User: The target is a DUF86 domain-containing protein from Herbaspirillum, possibly just one domain, and the binder is an antibody Fv.

Target: MLNSHAQDIASRYMLIVTRLAEMAGANLIVGDLVRAATRNCLVAMHAAGAECAEIRRWVGGLIGEHISSSAIPNARAMDTWVNARNHMEFLLFIEEHDELAGRAGFNAQRAKTFH

Starting design: VH: EVKLEESGGGLVQPGGSMKLSCAASGFYFSRSSMDWVRQSPEKGLEWVAEIESSSFDYAIHYAESVKGRFTVSRDDSKSSVYLQMNSLRAEDTGIYYCSGDSSDYWGQGTLVTVSA VL: QVVLTQSPGIMSASPGEKVTITCSASSSVYFMYWFQQKPGTSPKLWIYSNEFLASGVPARFRGSGSGTSYSLTISRMEAEDAATYYCQQSVYSPKTFGGGTKLEIK

Computed backbone of the complex, before any changes:
């Protein structure tokens, strides 16, 4: 059950990635921005009380729906959405499998350094 | 603990070649873009090159001033990024940093001096 | 290429004073990054994607702006904040840095 604050965070993320996909389609460099936006979304949703399963279902569903139902104009824009989803799955995997990472994946001071 | 360690700098004559290495540990190297950035008193900080992760097909971008002379590469199995520098010029002199994970981490830098 | 012009080049501030450093882009850049550098050390990511503080950055720092105009603000200057600050855009190739703002403590 995803609360409304977490839903608002996810909606803003979708707008950000839409913009990044447009930028990628115009041959702008977006890789670091996609990774940062995704991490910030997940950290904020987690801080708002969303569990990893809820985040995966809600955000993953929104991305999947967008990819399936939207006219995405070119391969670079499509790659941006696919990479956003893949990075989300990676970050959720780390958080869910603390044993593999050795620490919490969404800890703001350590989220980018987990191994 | 995240570490980035540049090596391979030194004194080289104009027209010469040099290869810099940056060894990384403590973060998911294969999921990160890596950048080379140089610094000199005359030009301040100057971005040199980026190589993306496999997620973006290892896309490479260069500063115009180094295109055709420098080649960036990476070896994910060794958690390392490299900068091959050819046809070196005096204006290439500076401290060369590698940076990673959206510029969150920087090495200590390695000095390259191009002088006759 | 996108030219980033920082202002001022050098400034001083007393402890507790509000500090604002600006970065003007020659064309719209979407997102701005800020780095802090102290003498003898490498740059550190300070603010990313306009407004997000890097790990370990004190809450007194704030990034803001859009389009061609961006700023870094320190709500209350502390002695440890004395450093050189650089802005960077990273979406247009070549990625470019500003010339830096040296911030000194009075």
């Amino acid at each position: 059950m995803l609360n409304s604050h977490a839903q608002d965070i996810a909606s803003r993320y979708m707008l950000i990635v839409t913009r990044l996909a447009e930028m990628a389609g115009a041959n702008l460099i977006v890789g670091d921005l996609v990774r940062a936006a995704t991490r910030n979304c997940l950290v904020a949703m987690h801080a708002a009380g969303a569990e990893c399963a809820e985040i995966r279902r809600w955000v993953g569903g929104l991305i999947g729906e967008h990819i399936s139902s939207s006219a995405i104009p070119n391969a670079r824009a499509m790659d941006t959405w696919v990479n956003a989803r893949n990075h989300m799955e990676f970050l959720l995997f780390i958080e869910e499998h603390d044993e593999l990472a050795g620490r919490a994946g969404f800890n703001a001071q350590r989220a980018k350094t987990f191994h | 603990e995240v570490k980035l360690e540049e090596s391979g700098g030194g004194l080289v004559q104009p027209g010469g070649s040099m290869k810099l290495s940056c060894a990384a540990s403590g973060f998911y190297f294969s999921r990160s873009s890596m950048d080379w950035v140089r610094q000199s008193p005359e030009k301040g900080l100057e971005w040199v090159a980026e190589i993306e992760s496999s997620s973006f097909d290892y896309a490479i971008h260069y500063a115009e001033s180094v295109k055709g002379r420098f080649t960036v590469s990476r070896d994910d199995s060794k958690s390392s990024v490299y900068l091959q520098m050819n046809s070196l010029r005096a204006e290439d002199t500076g401290i060369y940093y590698c940076s990673g994970d959206s510029s969150d981490y920087w090495g200590q830098g390695t000095l390259v001096t191009v002088s006759a | 290429q996108v030219v980033l012009t920082q202002s001022p080049g050098i400034m001083s501030a007393s402890p507790g004073e509000k500090v604002t450093i600006t970065c003007s882009a020659s064309s719209s850049v979407y997102f701005m990054y800020w780095f802090q550098q102290k003498p003898g050390t490498s740059p550190k990511l300070w603010i990313y994607s306009n407004e997000f503080l890097a790990s370990g950055v004190p809450a007194r720092f704030r990034g803001s702006g859009s389009g061609t105009s961006y700023s870094l603000t320190i709500s209350r200057m502390e002695a440890e904040d004395a450093a050189t600050y650089y802005c960077q855009q990273s979406v247009y190739s070549p990625k470019t840095f500003g010339g830096g703002t040296k911030l000194e403590i009075k």

How does the design sit?

Model: The structures and binding outcomes here are all computed, not measured. With each chain numbered sequentially, the light chain covers a hydrophobic patch of target M23, L28, I29 and L33. The heavy chain makes polar contacts with target D32, R35, N83 and K112, and rests against target F90 and I94.

User: Light-chain S90 and S93 only graze target I29. What happens to predicted binding with light-chain S90G+S93V?

Model: It improves, so this mutant becomes the parent sequence. V93 now packs against target I29, while G90 still only grazes it. Valine plausibly suits that hydrophobic neighbor better than serine, though neither edit is tested alone.

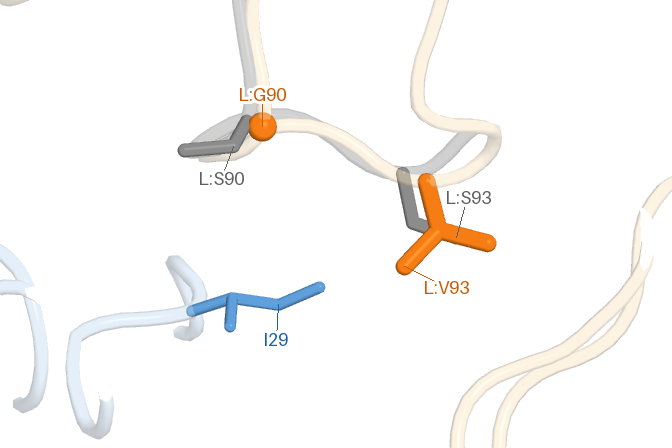
Light-chain S90G+S93V beside target I29, with old side chains gray, new ones orange and target residues blue. Dashes in these pictures mark polar contacts in a single prediction; the text counts only contacts that most of the models share.

User: Heavy-chain F27 has no steady contact, and heavy-chain R31 lies against target F90. True or false: heavy-chain F27W+R31K would boost predicted affinity.

Model: False; it goes down. W27 finds no steady partner and K31 still meets target F90, so the contacts don't explain the drop.

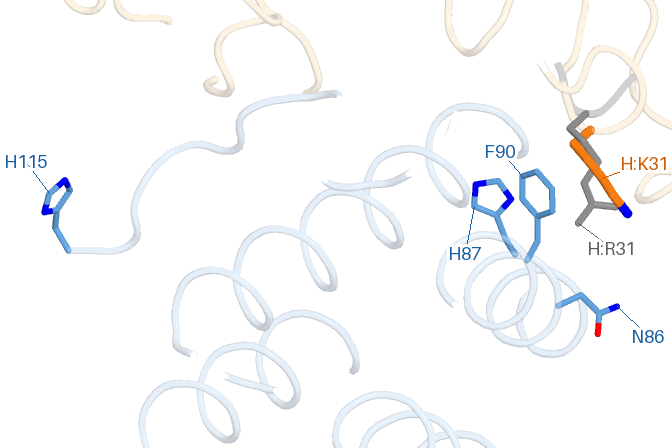
Heavy-chain R31K near target N86, H87, F90 and H115.

User: Heavy-chain S33 hydrogen-bonds to target D32, and light-chain S55 brushes target Q109. Does heavy-chain S33T + light-chain S55T hold the target more firmly than the parent sequence?

Model: No, much less firmly in the prediction, with no reliable pose. Threonine's extra methyl may crowd the bond to target D32, but either edit could be responsible.

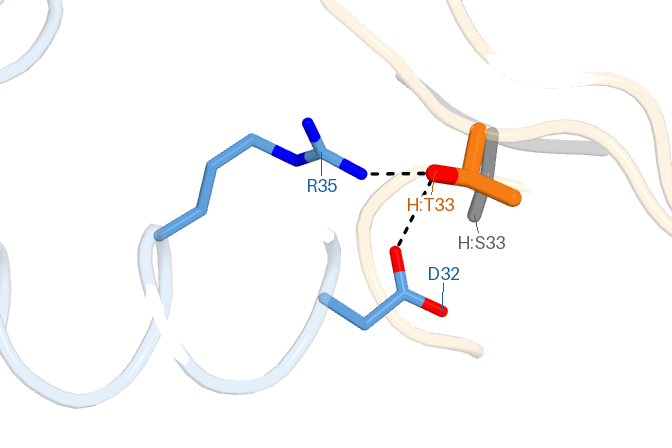
Heavy-chain S33T near target D32 and R35.

User: Heavy-chain R31 meets target F90, heavy-chain D104 currently has no steady partner, and light-chain Y92 touches target L28. What happens with heavy-chain R31E+D104E + light-chain Y92F?

Model: Predicted binding gets weaker. The edited positions keep their contacts, and E104 gains none, but light-chain F31 loses target M23. That loss or the charge reversal at heavy-chain 31 might matter.

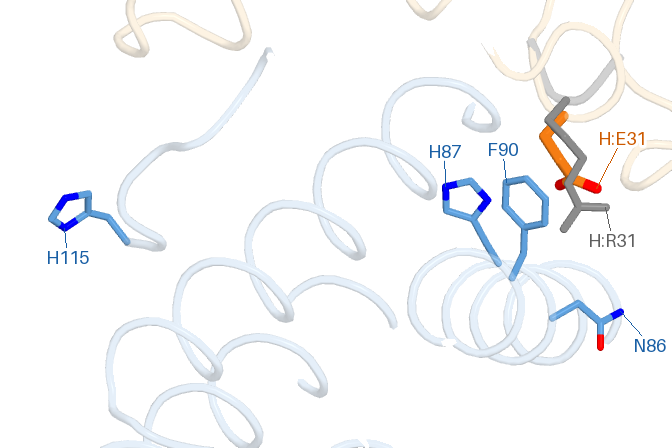
Heavy-chain R31E near target N86, H87, F90 and H115.

User: Heavy-chain S55 makes a backbone hydrogen bond with target N83. Light-chain V91 makes one with target I29 and touches target M23. True or false: changing both, along with the R31 beside target F90, in heavy-chain R31F+S55Q + light-chain V91F raises affinity.

Model: False; predicted affinity falls sharply, and no dependable pose emerges. Larger side chains may disrupt those close backbone contacts, though no single edit can be blamed.

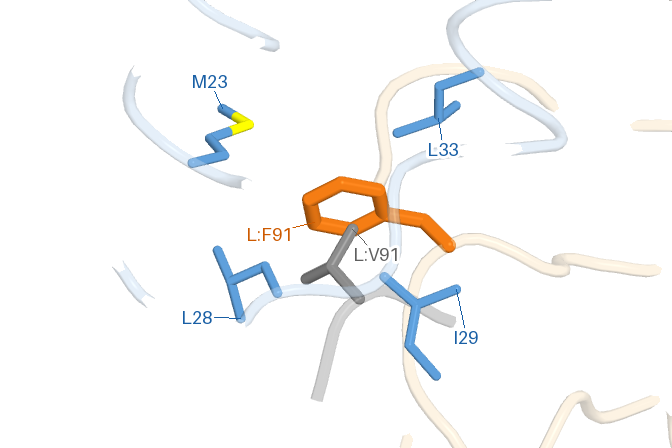
Light-chain V91F among target M23, L28, I29 and L33.

User: Heavy-chain Y28 rests on target F90 and I94. I'm curious whether heavy-chain Y28M gives a firmer hold.

Model: No, the predicted hold is far weaker, and the binder can't be placed confidently. Methionine is hydrophobic too, so tyrosine's flat ring is probably what suits this spot.

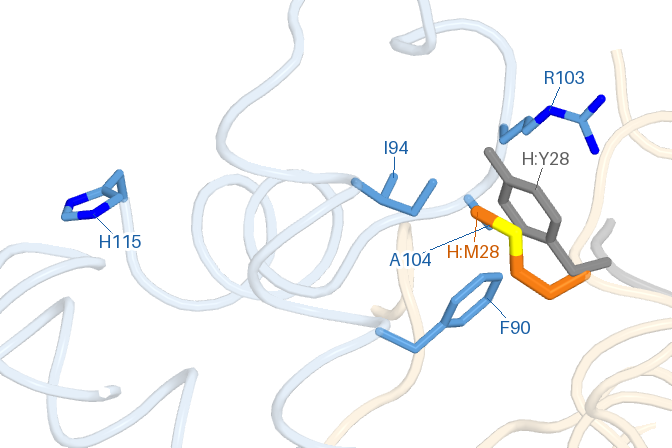
Heavy-chain Y28M near target F90, I94, R103, A104 and H115.

User: Heavy-chain D101 just brushes target F114. What happens if we go with heavy-chain D101L?

Model: Binding is predicted to weaken. The pose shifts and L101 has no steady contact. The aspartate may help shape its loop, but the contacts leave the cause unclear.

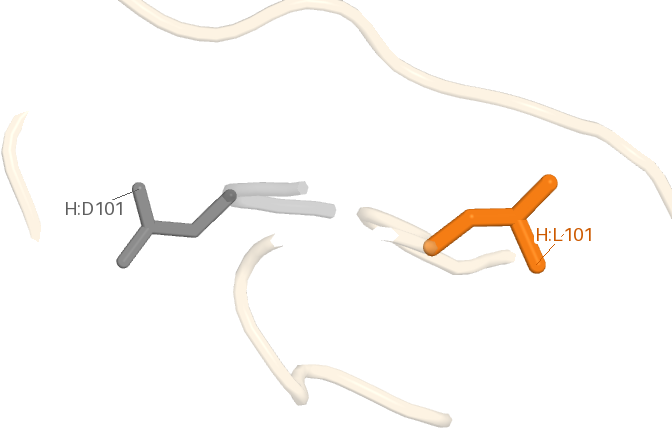
Heavy-chain D101L, with the old binder overlaid on the new pose and no target residue close enough to draw.

User: Light-chain F31 packs against target L20, M23 and L33, and light-chain Y92 against target L28. True or false: light-chain F31L+Y92L increases affinity.

Model: False; predicted affinity drops steeply, with no trustworthy pose. Two leucines may cover the hydrophobic patch less fully than two rings.

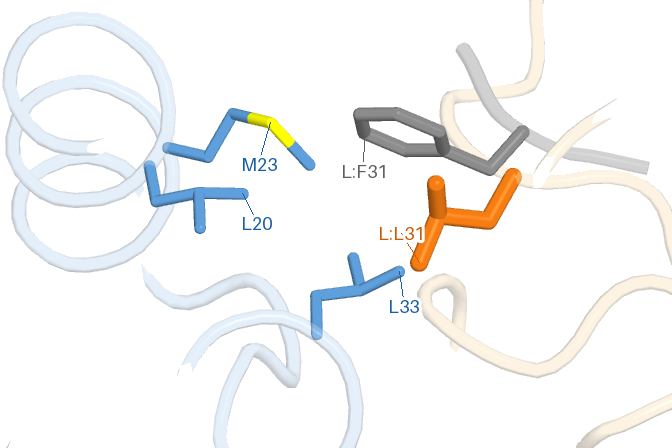
Light-chain F31L overlaid on the parent's pose, near target L20, M23 and L33.

User: Does light-chain F31L alone, at that same patch, bind more firmly than the parent sequence?

Model: No, far less firmly in the model, again without a credible pose. This edit is enough to do the damage, which suggests that bridging those target residues takes phenylalanine's broad ring.

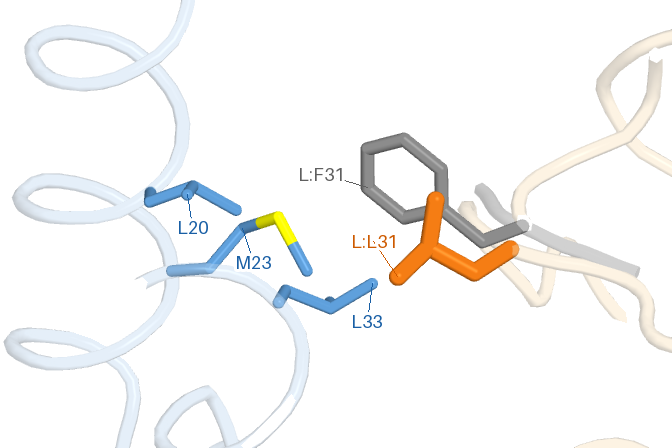
The single edit light-chain F31L overlaid on the parent's pose, beside target L20, M23 and L33.

User: Heavy-chain E52 forms a salt bridge with target R35, though it sits near the like-charged target D32. Heavy-chain F56 lies on target G31 and N83, and light-chain S49 grazes target L33. What happens with heavy-chain E52Q+F56V + light-chain S49E?

Model: Predicted binding gets much weaker, and the pose is unresolved. Losing the salt bridge, shrinking the ring and placing a charge near a leucine could each contribute.

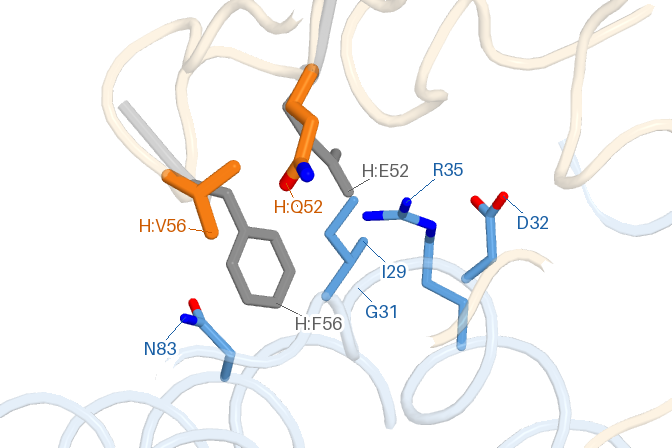
Heavy-chain E52Q+F56V overlaid on the parent's pose, near target I29, G31, D32, R35 and N83.

User: Light-chain Y33 packs against target L33. True or false: light-chain Y33W boosts affinity.

Model: True, predicted affinity goes up, and the edit joins the parent sequence. W33 keeps that contact, probably covering the leucine better with its larger ring. Heavy-chain S33 also gains a hydrogen bond to target R35, but that appears in weaker mutants too.

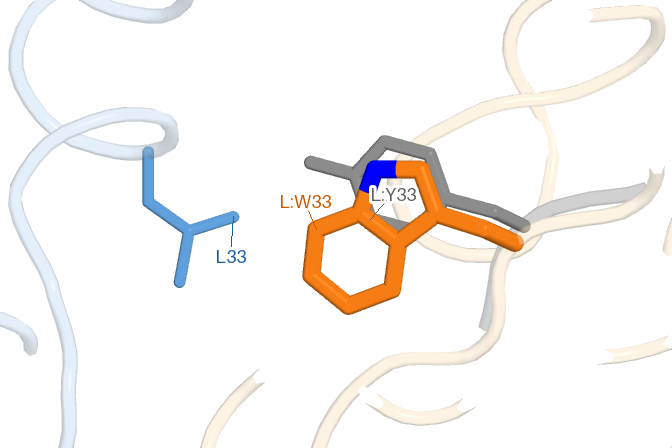
Light-chain Y33W beside target L33.

User: Would heavy-chain F56P, replacing the ring on target G31 and N83, tighten the hold?

Model: No, the modelled hold is much looser. The pose shifts, P56 only skims target V82, and heavy-chain S55 loses its backbone bond to target N83. Proline likely sacrifices both the ring's packing and the loop's shape.

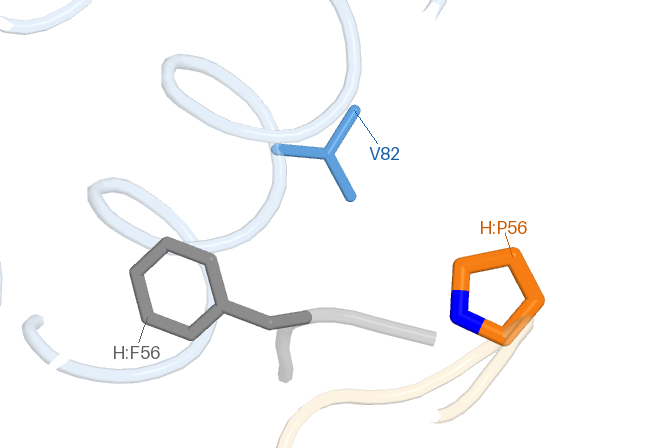
Heavy-chain F56P near target V82, with the old binder overlaid on the new pose.

User: Heavy-chain S102 hydrogen-bonds to target D32, heavy-chain D104 now pairs with target R110 and K112, and light-chain Y48 hydrogen-bonds to target N40. What happens with heavy-chain S102T+D104E + light-chain Y48L?

Model: Predicted binding improves, and the parent sequence takes all three edits. In a shifted pose, T102 packs against target D32 with a backbone hydrogen bond, E104 keeps only the bridge to target K112, and L48 grazes target L33. Heavy-chain R31 gains a backbone bond to target R35, and light-chain F52 reaches target A37. The new seating may explain the gain, but no edit can be credited alone.

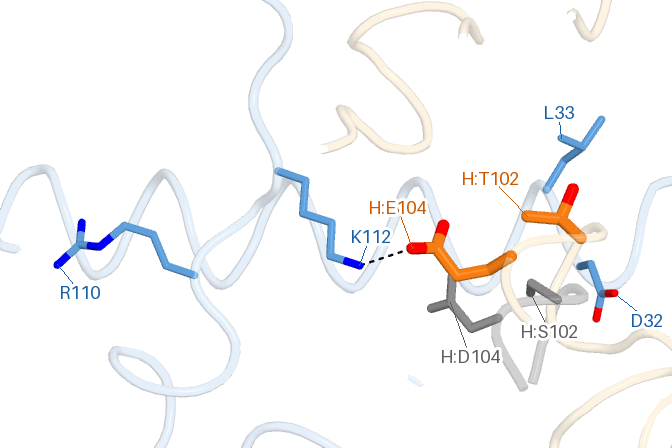
Heavy-chain S102T+D104E near target D32, L33, R110 and K112.

User: Heavy-chain Y28 touches target F90, light-chain E51 target I16, and light-chain Y92 target L28. True or false: heavy-chain Y28R + light-chain E51K+Y92K improves affinity.

Model: False; it is predicted to fall a long way. R28 meets target F90 and I94, and K92 stays on target L28, but K51 loses contact. The backbone bonds to target D32 and R35 also go. Positive charges probably suit these hydrophobic partners poorly.

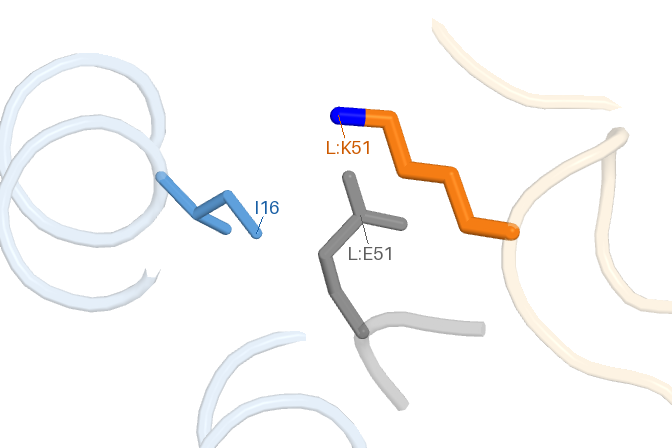
Light-chain E51K near target I16, with the old binder overlaid on the new pose.

User: Light-chain F31 now spans target I16, R19, L20, M23 and L33, while heavy-chain Y28 sits on target F90. Is heavy-chain Y28L + light-chain F31E a firmer binder?

Model: No, it is predicted to be far weaker. The pose moves, and although L28 keeps target F90, E31 retains only target L33. A carboxylate seems a poor fit for this mostly oily patch, and both edits remove rings that mattered in single mutants.

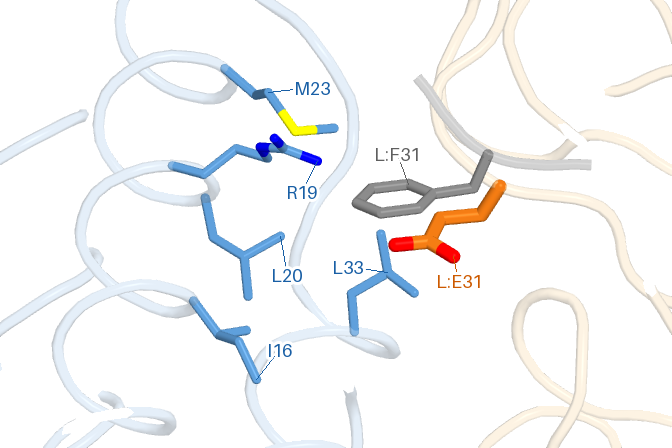
Light-chain F31E near target I16, R19, L20, M23 and L33.

User: Heavy-chain R31 has its backbone bond to target R35 and leans on target F90. What happens with heavy-chain R31G?

Model: Predicted binding weakens greatly. G31 merely grazes target R35, the pose shifts, and heavy-chain T102 loses its bond to target D32. New bonds from heavy-chain S33 and S55 don't compensate. Arginine's long side chain probably steadies this edge, and since lysine and glutamate also reached target F90 in weaker mutants, contact alone may not suffice.

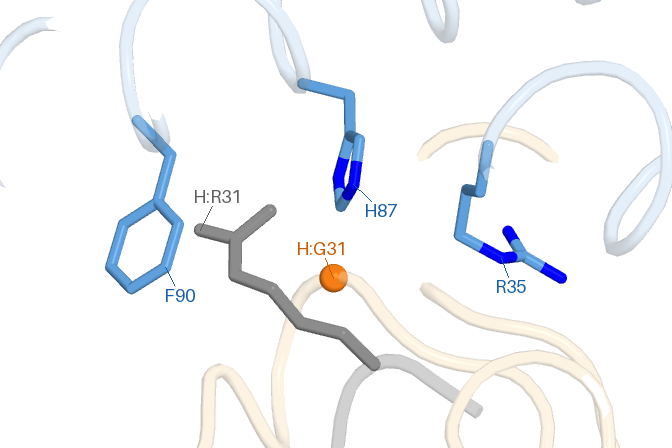
Heavy-chain R31G near target R35, H87 and F90.

User: Light-chain S55 lightly touches target K112 and T113. True or false: light-chain S55P boosts affinity.

Model: False; predicted affinity stays about level, so the parent sequence stands. P55 skims target Q109 and K112, and this peripheral position seems tolerant. The backbone bonds to target D32 and R35 disappear, so they may not be essential.

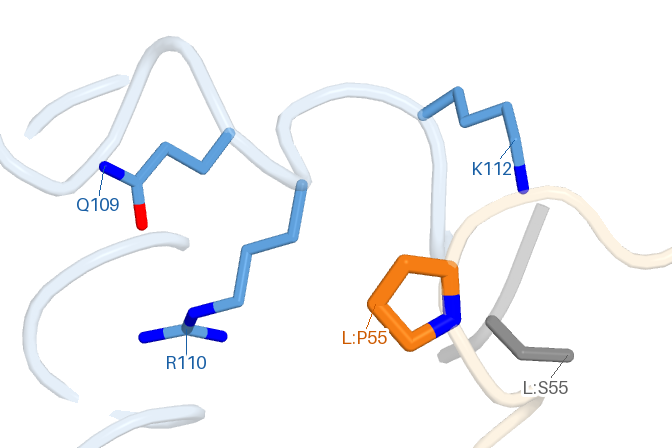
Light-chain S55P near target Q109, R110 and K112, with the old binder overlaid on the new pose.

User: Does heavy-chain Y28D, replacing the tyrosine against target F90, leave the target more firmly bound?

Model: No, far less firmly by prediction, with no convincing pose. A short, charged side chain presumably cannot replace ring-on-ring packing.

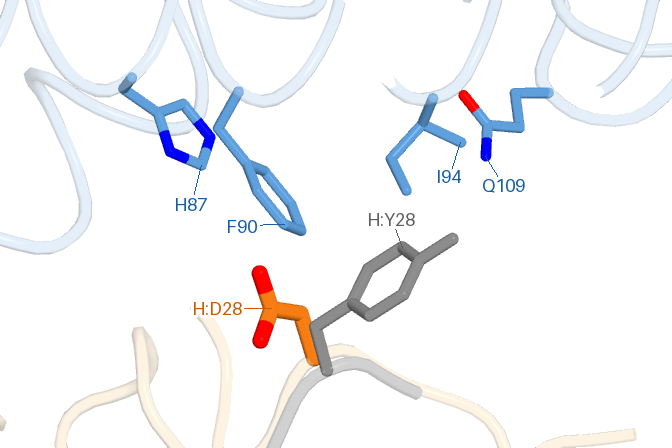
Heavy-chain Y28D overlaid on the parent's pose, near target H87, F90, I94 and Q109.

User: Which design comes out best, and what does this target want?

Model: The best carries heavy-chain S102T+D104E and light-chain Y33W+Y48L+S90G+S93V. Its predicted binding is far better than the starting design's, with moderate confidence in the interface.

Final design: VH: EVKLEESGGGLVQPGGSMKLSCAASGFYFSRSSMDWVRQSPEKGLEWVAEIESSSFDYAIHYAESVKGRFTVSRDDSKSSVYLQMNSLRAEDTGIYYCSGDTSEYWGQGTLVTVSA VL: QVVLTQSPGIMSASPGEKVTITCSASSSVYFMWWFQQKPGTSPKLWILSNEFLASGVPARFRGSGSGTSYSLTISRMEAEDAATYYCQQGVYVPKTFGGGTKLEIK

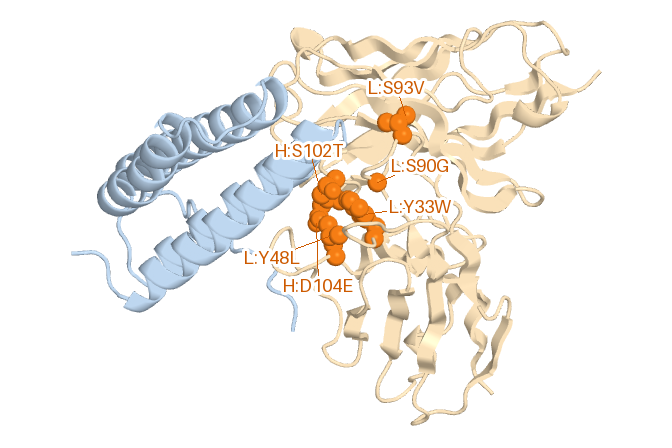
The whole final complex, with the target pale blue, the binder pale orange and side chains changed from the start as orange spheres.

The predictions favor aromatic rings at the main anchors: light-chain F31 across target I16, L20, M23 and L33, light-chain W33 on target L33, heavy-chain Y28 on target F90, and heavy-chain F56 on target G31 and N83. They also favor keeping heavy-chain R31 and D101, the latter now paired with target R39.

With less direct evidence, they favor valines at light-chain 91 and 93 around target L28 and I29, small hydroxyl residues at heavy-chain 33 and 102 beside target D32, and acids at heavy-chain 52 and 104 facing target R35 and K112. They disfavor shrinking the anchor rings, even to other hydrophobic residues, putting charges in their place, and removing the heavy-chain R31 side chain.